# Designing a minibinder for a GHKL domain-containing protein

Our target is a GHKL domain-containing protein from Bacteroidota.

Target sequence: MSLSDLLRYQLYDSARPEVLLTSDIHFLNDCLNLEKIRRDHFDFTISKEGQISGIQVPPFLFITFVENAIKHSLDPDHISYVQVYFHIIGSILIFTCINSKPVKEMRADNPGGLGLINVKRRLELLFGTKHELLINETEDLYTVKLTIKL

Starting minibinder: NKKIKKLNKKFKKDNEKILEEYKDSGAVDVLLKFIDVVDLYVLEYGLFDDELLEIIDEFFEKLEKRYSPEDYPEFSYVKKLSHSWINAIKKLKQ

Every structure and binding outcome here came from a computer prediction, not from an experiment.

## 1. D39->S, V78->F and W85->F

This variant was predicted to bind much more weakly than the starting design, and had no reliable pose. In binder helix 2, D39 had hydrogen-bonded to the backbone of target L3 and S4. In helix 4, V78 had touched target L7 and L11, while W85 had covered L3 and L34 and hydrogen-bonded to the M1 backbone. Phenylalanine cannot make that bond, but any of the three changes could have hurt.

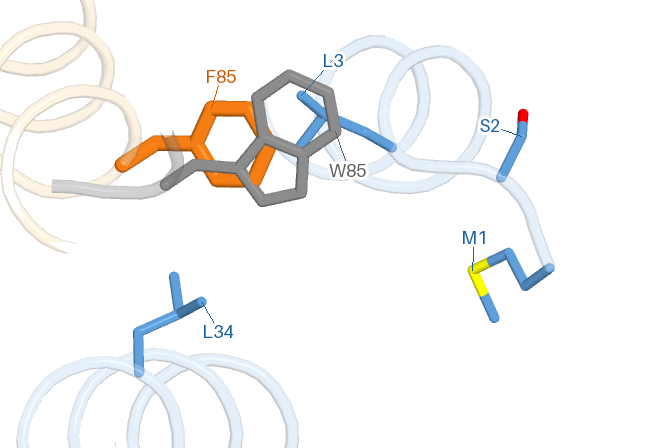
W85->F beside target M1, S2, L3 and L34, with the old side chain gray, the new one orange and the target blue. Each close-up shows one of several predicted models, with close polar atoms joined by dashes; the discussion ignores those that don't recur across predictions.

## 2. Y77->V

This change came out ahead in the prediction and gave us a new working design. Valine, in helix 4, kept the contacts with target F60 and I63 but gave up those with T64 and E67. Meanwhile binder K80 reached target E67, and binder P73 met target R122. Perhaps the smaller side chain let its neighbors settle closer.

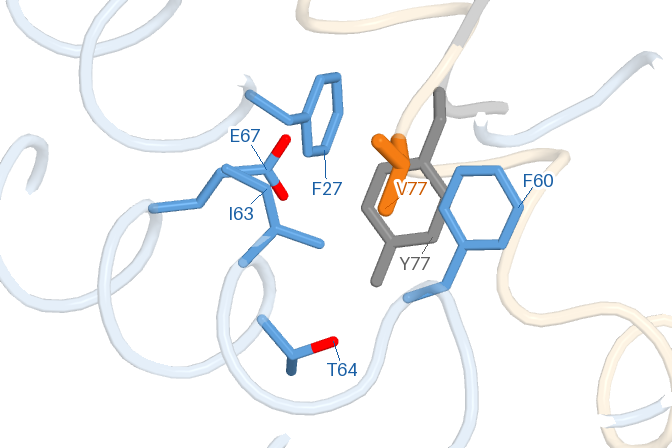
Y77->V with target F27, F60, I63, T64 and E67.

## 3. S84->R

The calculation saw essentially no difference, so serine stayed. It had only grazed target R38 from helix 4, whereas arginine lay against L34 and formed salt bridges with E35 and E67. But binder K80 and K91 lost contacts, which may have cancelled the gain.

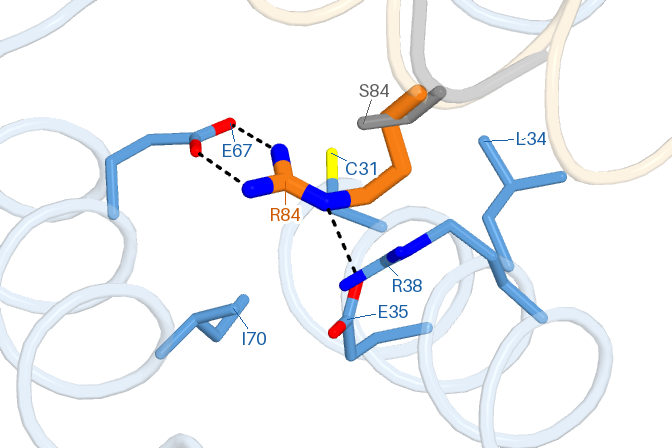
S84->R with target L34, E35, R38 and E67.

## 4. W85->Y

Tyrosine made a far poorer predicted binder, with no dependable pose. Here we can blame a single change. Tryptophan's broad double ring had spanned target S2, L3 and L34, with its NH the likely donor to the M1 backbone. Tyrosine is aromatic too, but presumably could not reproduce that shape and bonding geometry.

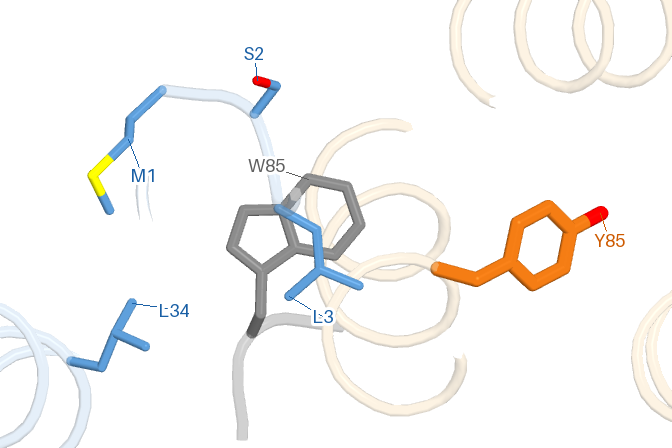
W85->Y laid onto the earlier pose, beside target M1, S2, L3 and L34.

## 5. E74->Q, L81->K and L92->H

These helix 4 changes were disfavored by the calculation. Glutamine gained a hydrogen bond to target S14, and lysine a salt bridge to E67. However, lysine put a charge beside nonpolar target L6 and L7 and lost leucine's contact with F27. Histidine let go of target I37, as did binder A88. The new polar bonds probably did not repay the lost hydrophobic packing.

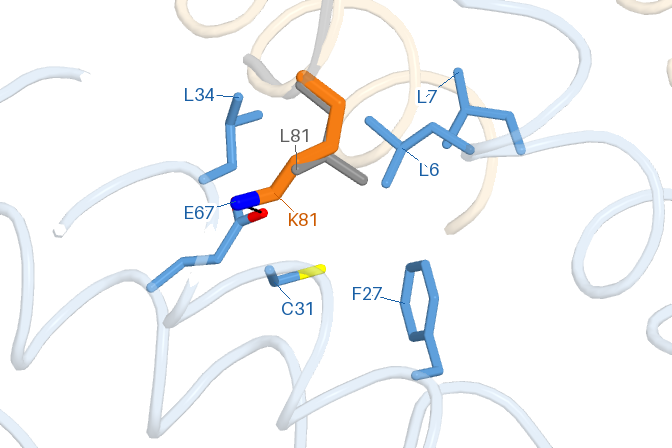
L81->K with target L6, L7, F27, C31 and E67.

## 6. S84->E and W85->F

The pair fell far behind in the prediction, without a trustworthy pose. Glutamate added a negative charge where arginine had reached target E35 and E67, so repulsion was possible. Still, removing the binder's tryptophan might have been enough by itself.

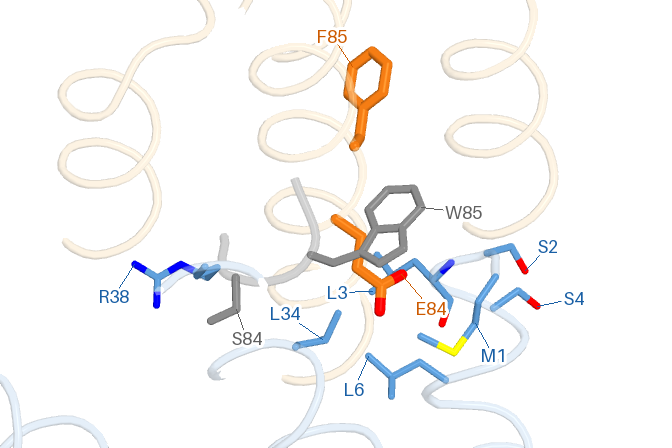
W85->F and S84->E laid onto the earlier pose, near target M1, L3, L34 and R38.

## 7. L43->F and L81->F

This variant was predicted to bind far more weakly and could not be placed with confidence. Binder L43, in helix 2, had touched target S2, while L81 had nestled among target L6, F27 and C31. A rigid ring may have been too bulky there, though we cannot separate the two changes.

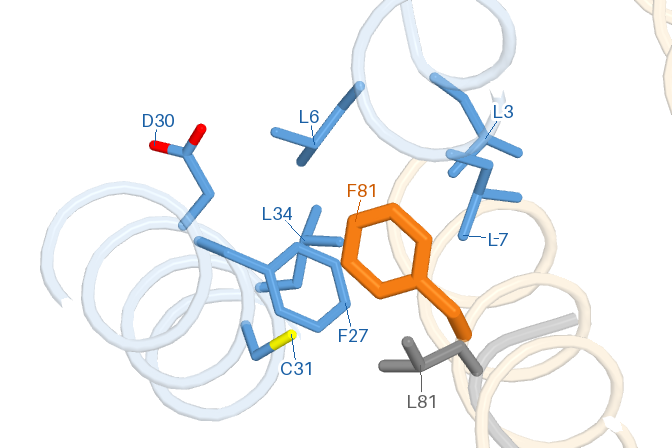
L81->F among target L6, L7, F27 and C31.

## 8. L32->M and W85->I

The calculation strongly disfavored this pair and found no convincing pose. Binder L32, in helix 2, had rested on target L11, and methionine is a mild substitute. The likelier culprit was isoleucine, which offered neither tryptophan's broad face nor its hydrogen bond.

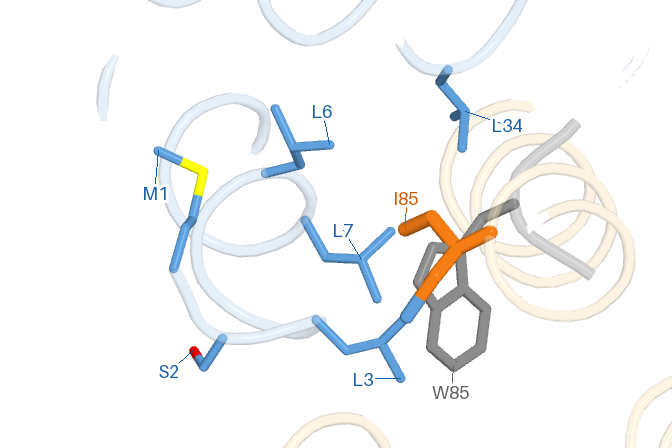
W85->I beside target M1, S2, L3 and L34.

## 9. V38->R, D39->E and V78->L

Together these made a much poorer predicted binder, leaving the pose uncertain. In helix 2, arginine brought a charge to where valine had touched target L3, and glutamate lengthened the side chain that had bonded to the target backbone. Leucine added bulk beside target L7. Each was a plausible source of trouble.

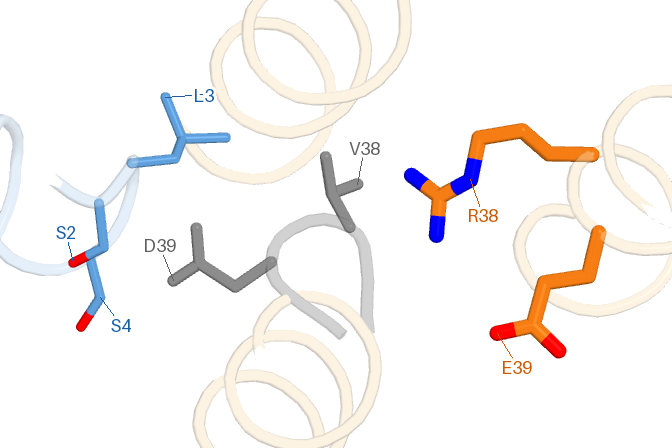
D39->E and V38->R laid onto the earlier pose, with target S2, L3 and S4.

## 10. E74->M, V77->Y and K80->F

This variant was predicted to bind more tightly and became the working design. Methionine kept glutamate's contacts with target L11 and F60, and suited their nonpolar character. Phenylalanine traded lysine's salt bridge for packing against target E67, I70 and K71. Binder S76 and S84 gained hydrogen bonds to target E67 and E35, respectively.

Notice that tyrosine was back at 77, now reaching target L7 and F27 as well as F60 and I63. Its value seemed to depend on its neighbors, although no single change can take the credit.

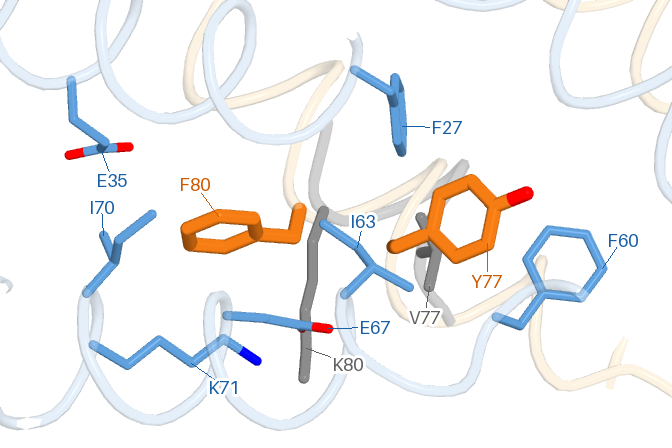
V77->Y and K80->F with target F27, F60, I63, E67, I70 and K71.

## 11. A88->G

Glycine came out behind in the prediction. Alanine's methyl group had rested on target I37, while glycine merely brushed I37 and R38. Glycine also tends to destabilize helices, so helix 4 may have lost both packing and rigidity.

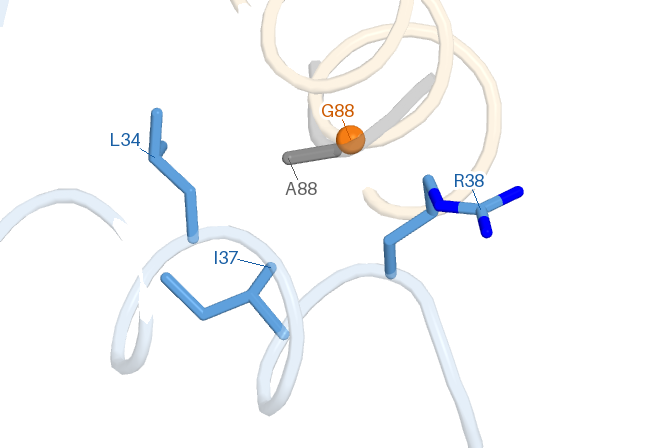
A88->G with target L34, I37 and R38.

## 12. L81->I and N87->K

The calculation favored this helix 4 pair, and both changes entered the working design. Leucine had been touching target F27 and C31, and isoleucine added L6 and L7. Lysine, like asparagine before it, lay against target R38, but now brought like charges together. Better hydrophobic filling is the more natural explanation, though neither change was tried alone.

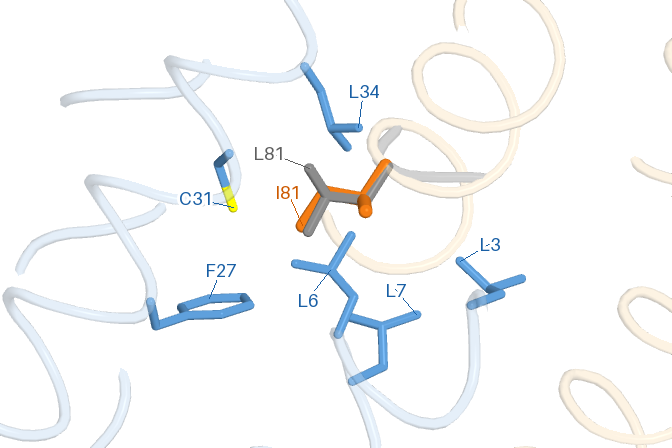
L81->I among target L6, L7, F27 and C31.

## 13. Y77->H and I81->T

This variant was a poorer predicted binder. Histidine hydrogen-bonded to target E67 but lost L7 and F27. Threonine held target L6 and L7 while losing F27 and C31. Both side chains were smaller and more polar, and both left target F27, which suggests that covering this hydrophobic patch mattered.

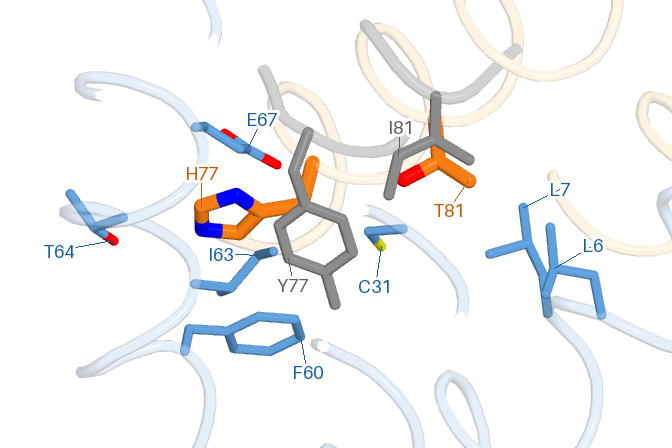
Y77->H and I81->T with target L6, L7, C31, F60, I63 and E67.

## 14. D39->P, F80->L and I81->A

These changes were predicted to weaken binding greatly, and the binder shifted on the target. Proline, which can disrupt a helix, lost aspartate's backbone bonds and ended up at target R122. Leucine made no lasting contact, alanine moved to target F60, and binder V28 and L32 came off target L11. Weakening both contact helices at once probably dislodged the pose.

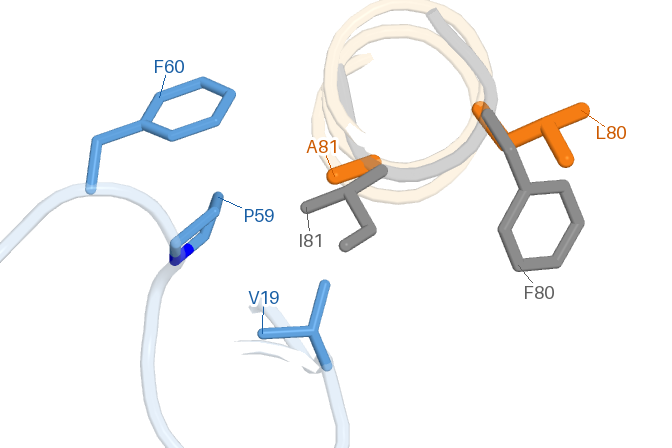
I81->A and F80->L, with the old binder laid onto the new pose, near target V19, P59 and F60.

## 15. D36->E

The prediction was about level, so aspartate stayed. In helix 2 it had formed a salt bridge with target R8, whereas glutamate only skimmed S4. Binder D39 gained a hydrogen bond to target S4, so either that compensated or the bridge contributed little.

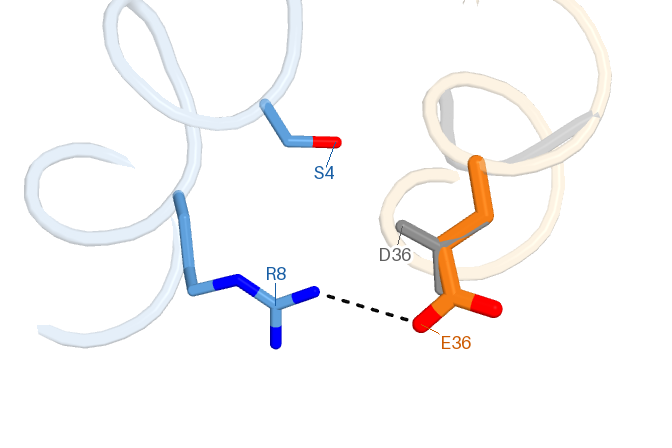
D36->E with target S4 and R8.

## 16. S84->K

Lysine was strongly disfavored by the calculation. Serine had touched target L34 and hydrogen-bonded to E35. Lysine formed a salt bridge with E35 but left L34 and approached positively charged R38, while binder Y77 lost target F27. Arginine had been tolerated here before binder K87 arrived, so crowding of positive charges may explain the difference.

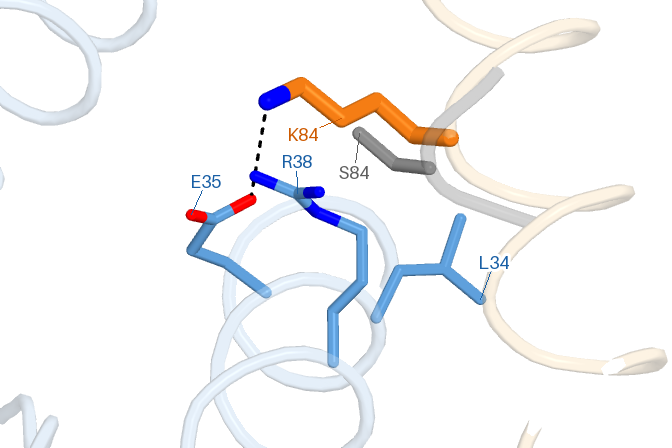
S84->K with target L34, E35 and R38.

## What the predictions favor

The best design was variant 12, a far better predicted binder than the start, with a confidently modelled interface. It carried E74->M, K80->F, L81->I and N87->K.

Final sequence: NKKIKKLNKKFKKDNEKILEEYKDSGAVDVLLKFIDVVDLYVLEYGLFDDELLEIIDEFFEKLEKRYSPEDYPMFSYVKFISHSWIKAIKKLKQ

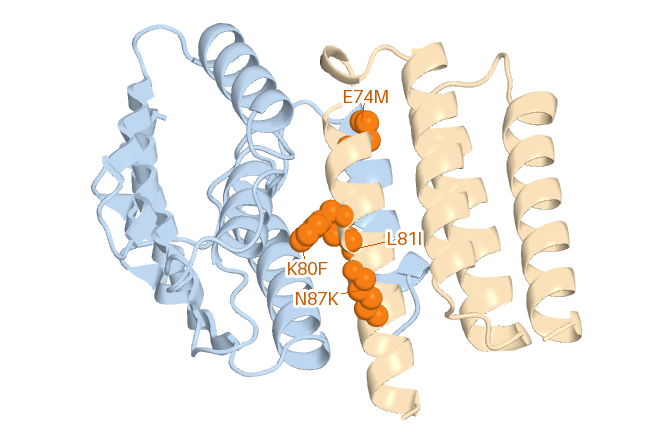
The final complex, with the target pale blue, the binder pale orange and the side chains that differ from the start as orange spheres.

So what did this target want? The predictions favored broad hydrophobic coverage from two helices. In helix 2, binder V28, L31, L32, I35 and V38 covered target L3, L7 and L11, while D39 bonded to the target backbone.

In helix 4, the clearest preference was tryptophan at 85, since every variant lacking it fared far worse. Position 81 did best with a medium-sized aliphatic residue against target L6, L7, F27 and C31. Nonpolar M74 and aromatic Y77 and F80 worked as a group. Serine sufficed at 84, and A88 and L92 supplied nonpolar contact with target I37.

The calculations argued against glycine at 88, lysine at 84 and, within combined changes, replacing D39 or making 81 polar, tiny or aromatic. Above all, they did not reward new salt bridges or hydrogen bonds that came at the expense of hydrophobic packing.